# Edits to a minibinder against a bacterial putative adenylate cyclase

The target was a putative adenylate cyclase from bacteria, possibly a single domain of it.

Target sequence: MKKARGIEKKCYNIRERVMSMAKEIERKFLVKDNWQPQGAGMKIAQGYLSTVPERTVRVRIKDDKGYLTIKGKNEGISRAEFEYEIPLQDAEALLRLAEQPVLEKTRYLEKQGDFLWEIDVFAGDNEGLVVAEIELPTEETVFSRPSWLGEEVSGDVRYYNANLIKMPYSLWKK

Starting binder sequence: SENERKIKELEEIIKKMAEQGYDKKLVEALETFLKIIKGVKNEEAQKILIKVLIYIVEKHINQ

Every structure and outcome described here reflects a computational prediction of the interface rather than a laboratory measurement.

## Step 1. T32→N and L49→V

Binder T32, on helix 2, lay against target D90 and A93, while binder L49, on helix 3, contacted target strand residues V57, L68 and I70. Checked in silico, T32→N with L49→V looked like a downgrade, and the starting design remained the parent, the best design so far. The variant could not be placed reliably. Valine may have been too short for the hydrophobic strand patch, although the edits were not separated.

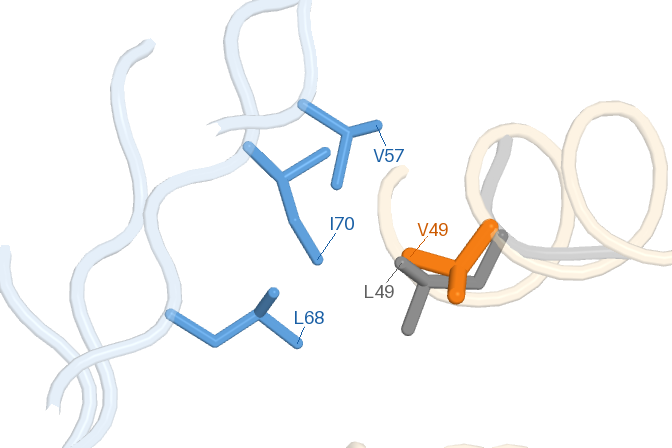
Binder L49→V beside target V57, L68 and I70, with the old side chain in gray, the new one in orange and target residues in blue. In every panel, a dashed line is a polar contact in that particular model; the discussion ignores those that don't recur across predictions.

## Step 2. K35→R, I36→V and V40→I

On binder helix 2, K35 grazed target Y12, and I36 contacted target Y12, I86 and L94. Binder loop residue V40 rested on target Y84. With K35→R, I36→V and V40→I included, the binder was predicted to outbind the parent, and all three were carried forward. R35 lay against target Y12 and formed a salt bridge with target D90, V36 retained only Y12, and I40 stayed on Y84. The new charge pairing may have outweighed the reduced packing at position 36.

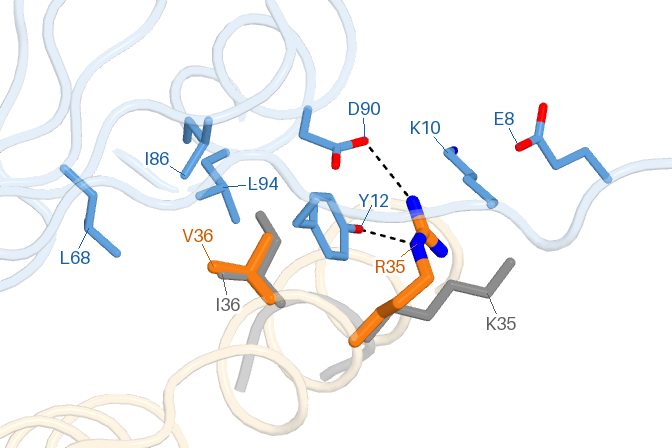
Binder I36→V and K35→R with target Y12, I86, D90 and L94.

## Step 3. K25→Q, N42→D and L49→A

Binder K25, on helix 2, scarcely reached target R96. Binder loop residue N42 hydrogen-bonded to target E16 and touched F82, while binder L49 covered the strand patch. The predicted outcome of K25→Q, N42→D and L49→A was a large loss of affinity, and the parent was kept. Q25 remained peripheral, D42 lost the hydrogen bond, and A49 only brushed target I70. Binder E44 and A45 also lost target F82 and Y84, respectively. Aspartate probably repelled E16, and alanine probably left the patch unfilled.

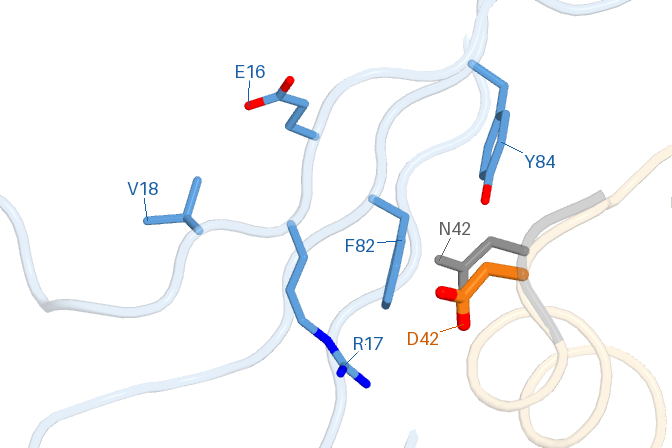
Binder N42→D with target E16, F82 and Y84.

## Step 4. T32→H, R35→V and A45→L

Binder T32 touched target D90, A93 and L94, R35 engaged target Y12 and D90, and A45, on helix 3, faced target F82 and Y84. Introduced into the parent, T32→H, R35→V and A45→L produced a large loss in predicted binding and were discarded. No dependable binding mode emerged. Histidine may have crowded the target helix, and valine could not have maintained the salt bridge.

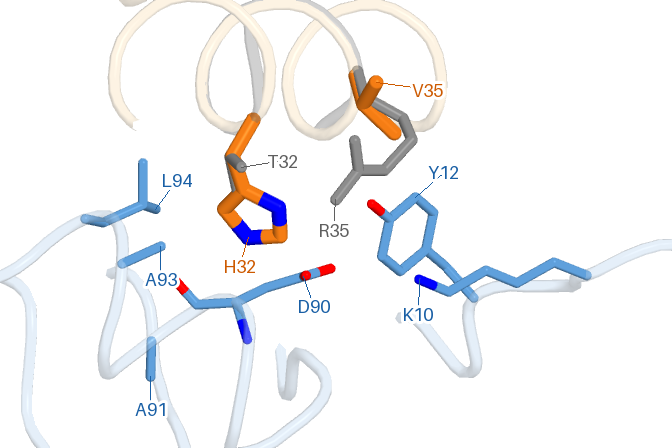
Binder T32→H and R35→V, superimposed on the parent's pose, with target Y12, D90, A93 and L94.

## Step 5. A29→S and V52→T

Binder A29, on helix 2, touched target L97, and V52, on helix 3, touched target L49, S50 and V57. The A29→S and V52→T pair seemed to help in the prediction and entered the parent. S29 kept L97 and hydrogen-bonded to target R96 and the backbone of target A93. T52 retained target L49 and V57, while binder V36 lost target Y12. The small serine hydroxyl plausibly supplied the gain, but neither edit was tested alone.

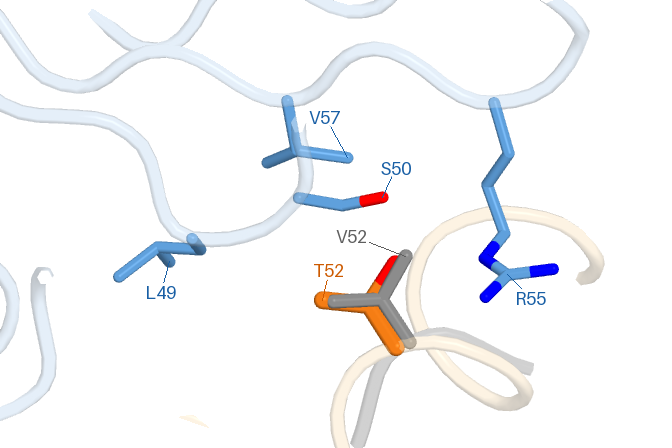
Binder V52→T with target L49, S50, R55 and V57.

## Step 6. S29→L, V36→H and G39→I

Along binder helix 2, S29 hydrogen-bonded to target A93 and R96, V36 touched target D90, and G39 skimmed target C11 and I14. Together, S29→L, V36→H and G39→I seemed to diminish predicted affinity sharply, and none was kept. The variant's position on the target was uncertain. Leucine lacked the serine hydroxyl, and the added bulk along one helix may have prevented a close approach.

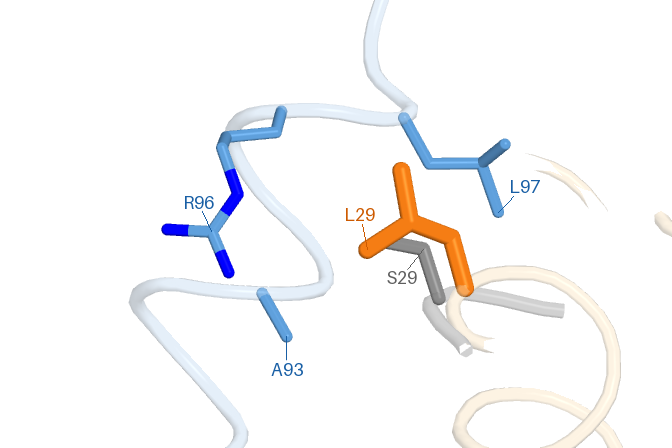
Binder S29→L with target A93, R96 and L97.

## Step 7. I40→D, L49→K and T52→Y

Binder I40 contacted target I14 and Y84, binder L49 sat on the strand patch, and T52 met target L49 and V57. Assessed in silico, I40→D, L49→K and T52→Y looked like a severe downgrade, leaving the parent unchanged. No reliable complex was obtained. Burying charges against nonpolar surfaces was probably costly, and tyrosine may have been too large for its site.

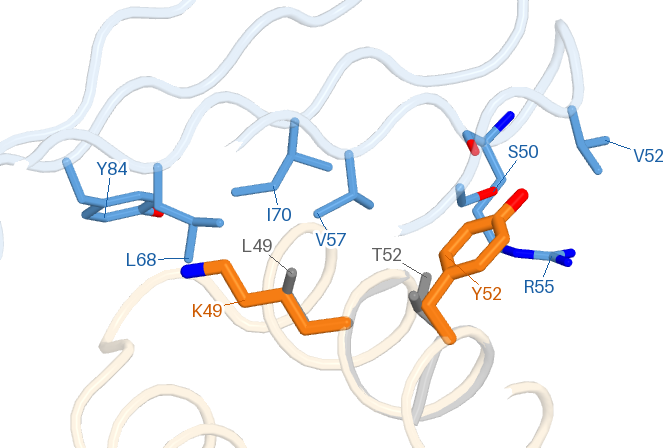
Binder T52→Y and L49→K, superimposed on the parent's pose, with target S50, V57, L68 and I70.

## Step 8. L49→R and I56→Y

On binder helix 3, L49 contacted target V57, L68 and I70, and I56 contacted target L97. With L49→R and I56→Y present, the binder was expected to fall far short of the parent, which was retained. The binder docked differently: R49 formed a salt bridge with target E99 and a hydrogen bond to the target K166 backbone, while Y56 met target V157 and N163. The hydrophobic patch probably could not accommodate arginine, and the new polar contacts did not appear to compensate.

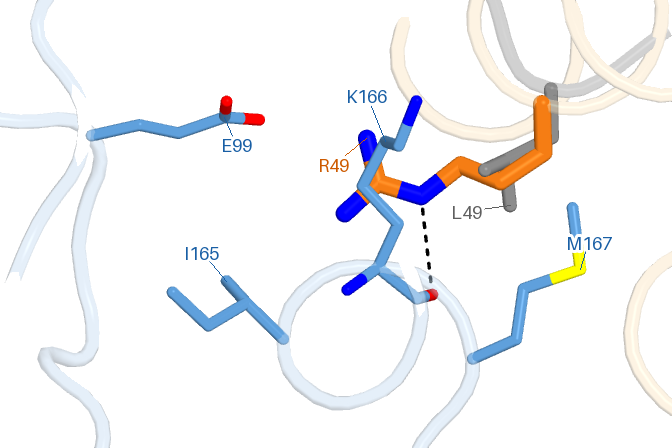
Binder L49→R with target E99, K166 and M167, with the parent superimposed on the new pose.

## Step 9. S29→V, F33→W and E44→V

Binder S29 hydrogen-bonded to the target helix, F33, on helix 2, sat among target L49, L94 and L97, and E44, on helix 3, touched target F82. For S29→V, F33→W and E44→V, the predicted outcome was a steep drop in affinity, and the edits were dropped. The binder had no well-defined placement. Tryptophan may have overfilled the leucine cluster, while valine could not form serine's side-chain hydrogen bonds.

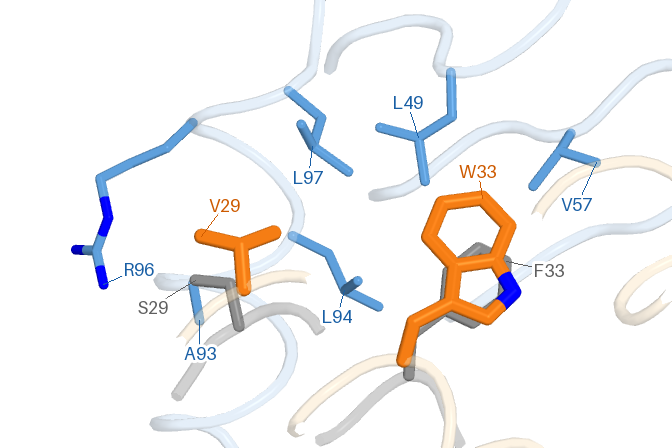
Binder S29→V and F33→W with target L49, A93, L94, R96 and L97.

## Step 10. L26→M, V36→H and I56→V

Binder L26, on helix 2, grazed target L97, V36 touched target D90, and I56 rested on L97. Placed in the parent, L26→M, V36→H and I56→V produced essentially no net change in modelled binding and were not adopted. M26 and V56 behaved like their predecessors. H36 contacted target Y12 and I86 and hydrogen-bonded to D90, so the richer contacts did not explain the flat result. This tolerance suggested that histidine alone had not caused the loss in step 6.

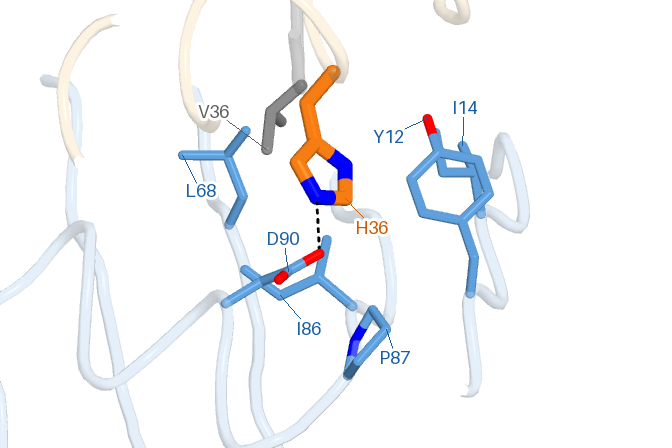
Binder V36→H with target Y12, I86 and D90.

## Step 11. A45→M, K51→E and Y55→K

On binder helix 3, A45 faced target F82 and Y84, K51 lay against target R55, and Y55 had no consistent target contact. The combination of A45→M, K51→E and Y55→K seemed to help computed binding, and the variant became the parent. M45 reached target I70 as well as both aromatic rings, although binder N42 and E44 lost F82. E51 only brushed R55, and binder K55 made no lasting contact. Fuller hydrophobic packing and relief of repulsion from R55 could each have contributed.

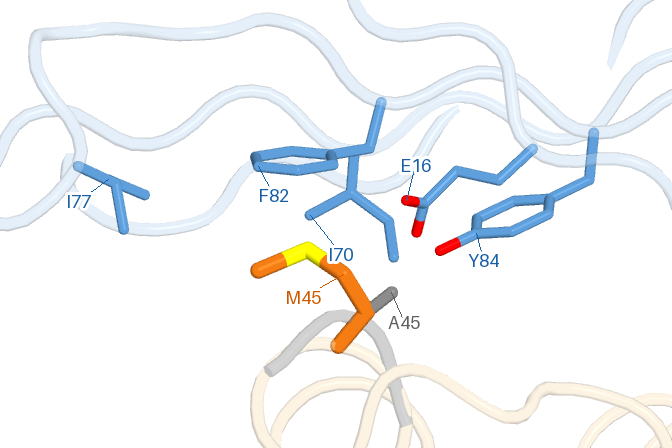
Binder A45→M with target I70, F82 and Y84.

## Step 12. L26→Y, F33→K and E51→D

Binder L26 and E51 made marginal contact with target L97 and R55, respectively, whereas F33 occupied the target's leucine cluster. L26→Y, F33→K and E51→D appeared to reduce predicted affinity greatly and were not retained. No trustworthy arrangement was found. Replacing an aromatic ring with a charge among leucines was the likeliest cause.

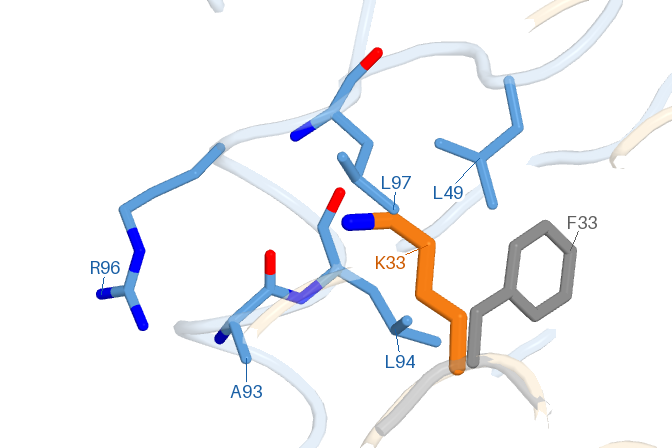
Binder F33→K, superimposed on the parent's pose, with target L49, L94 and L97.

## Step 13. L26→F, R35→L and I48→L

Binder L26 skimmed target L97, R35 lay on target Y12, and I48, on helix 3, contacted target R55 and I70. Examined in silico, L26→F, R35→L and I48→L looked like a major downgrade, so the parent stood. The binder took a different orientation, with F26 on target I14, L48 on target A93, L94 and L97, and L35 without a stable partner. The altered hydrophobic pattern may have favored this arrangement, but the contacts did not single out an edit.

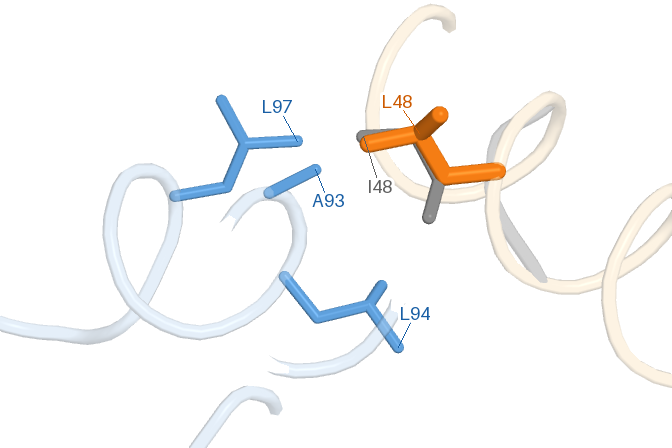
Binder I48→L with target A93, L94 and L97, with the parent superimposed on the new pose.

## Step 14. K25→R and I48→F

Binder K25 hardly reached target R96, and I48 lay against target R55 and I70. With K25→R and I48→F included, the binder was predicted to track the parent closely, and neither edit was carried forward. R25 approached the like-charged R96, while F48 kept R55 but lost I70. Both changes looked unfavorable, so the contacts did not account for the tolerance.

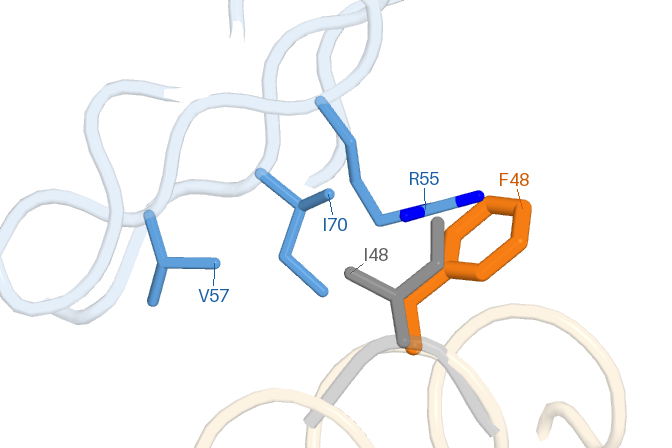
Binder I48→F with target R55, V57 and I70.

## Step 15. V36→Y and E51→R

Binder V36 touched target Y12, and E51 grazed target R55. The prediction for V36→Y with E51→R was a large loss of affinity, and the parent was kept. Y36 contacted target I86 and hydrogen-bonded to target D90, while R51 brought a positive charge against R55. Binder N42 lost target E16, and binder L49 lost target L68. Charge repulsion, tyrosine's bulk or both may have loosened these other contacts.

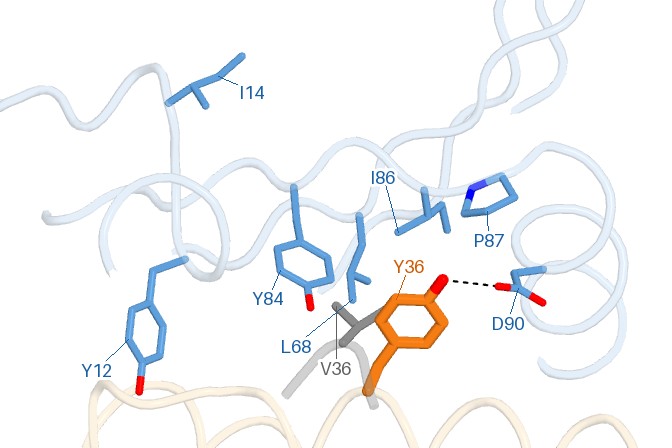
Binder V36→Y with target Y12, I86 and D90.

## Step 16. S29→T, F33→L and N42→D

Binder S29 hydrogen-bonded to target A93 and R96, F33 filled the leucine cluster, and N42 hydrogen-bonded to target E16. Added to the parent, S29→T, F33→L and N42→D produced a heavy loss in computed binding and were rejected. T29 kept only target L97, L33 no longer reached that residue, and D42 merely brushed target Y84. Binder I56 also lost target L49. Missing hydrogen bonds and thinner packing probably acted together.

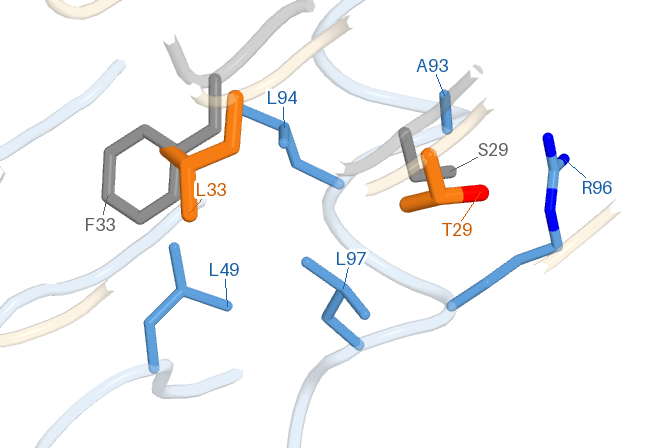
Binder S29→T and F33→L with target L49, A93, L94, R96 and L97.

## Step 17. F33→Q, E44→F and I48→V

Binder F33 contacted target L49, L94 and L97, E44 skimmed target loop residues N74 and I77, and I48 met target R55 and I70. The set of F33→Q, E44→F and I48→V seemed to hurt predicted binding badly and was discarded. The complex could not be modelled with confidence. Polar glutamine was probably a poor match for the leucines, although the other edits may have contributed.

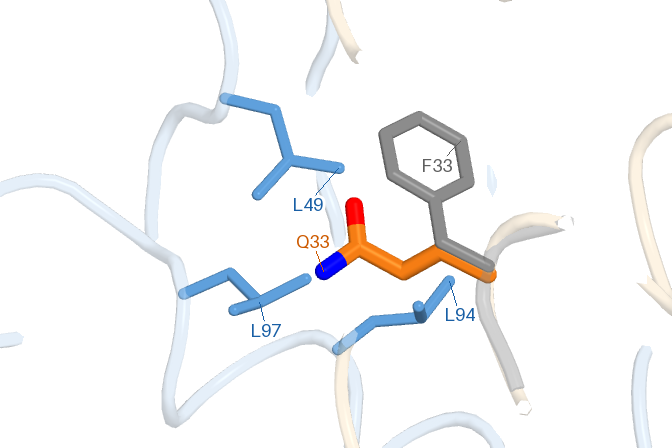
Binder F33→Q, superimposed on the parent's pose, with target L49, L94 and L97.

## Step 18. S29→M, V36→Y and M45→V

Binder S29 hydrogen-bonded to target A93 and R96, V36 touched target Y12, and M45 spanned target I70, F82 and Y84. S29→M, V36→Y and M45→V seemed to diminish modelled affinity, and the parent was retained. In a shifted pose, M29 lay on the target helix without hydrogen bonds, Y36 packed broadly and hydrogen-bonded to target D90, and V45 kept methionine's partners. Binder T32 lost target A93, and binder L49 lost target L68. The larger helix 2 residues may have displaced the binder.

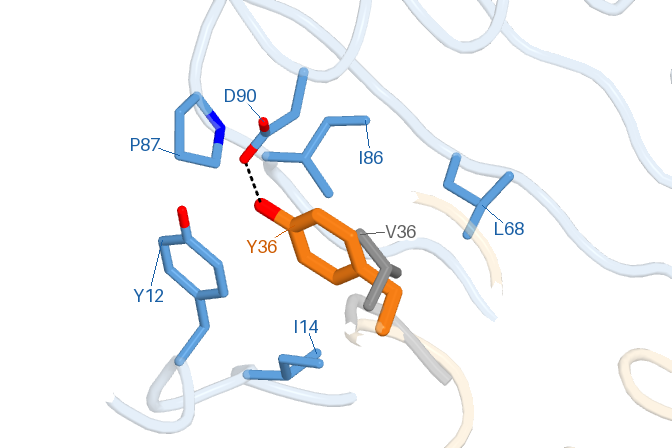
Binder V36→Y with target Y12, I14, I86 and D90.

## Final design and target preferences

The best design arose in step 11 and was predicted to bind far better than the start, with a confidently modelled interface. It carried A29→S, K35→R, I36→V, V40→I, A45→M, K51→E, V52→T and Y55→K.

Final binder sequence: SENERKIKELEEIIKKMAEQGYDKKLVESLETFLRVIKGIKNEEMQKILIETLIKIVEKHINQ

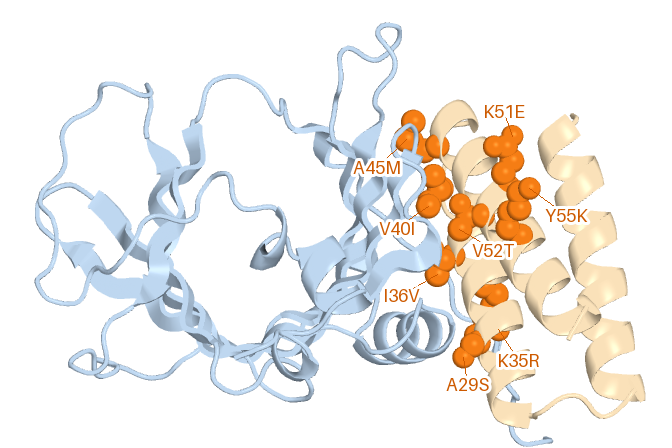
The final complex, with the target in pale blue, the binder in pale orange and side chains that differ from the start as orange spheres.

Because edits always came in groups, the preferences at individual positions were inferred. The predictions favored two hydrophobic anchors: binder F33 among target L49, L94 and L97, and binder L49 on target V57, L68 and I70. Every variant that replaced either fared worse. They also favored small, neutral hydrogen-bonding residues, namely binder S29 beside target A93 and R96, and binder N42 beside target E16.

Around these, the favored binder placed methionine at 45 against target I70, F82 and Y84, isoleucine at 40 against target I14 and Y84, and arginine at 35 and valine at 36 against target Y12. Compact threonines served at binder positions 32 and 52, and nonpolar residues at 30, 48 and 56. Binder H36, F48 and V56 appeared to be tolerated without benefit.

The predictions disfavored charged, polar or resized anchors and, elsewhere on the binder, residues larger than serine at 29, tyrosine at 36, aspartate at 42 and positive charge at 51 near target R55. New contacts brought no predicted advantage when the binder was displaced in making them.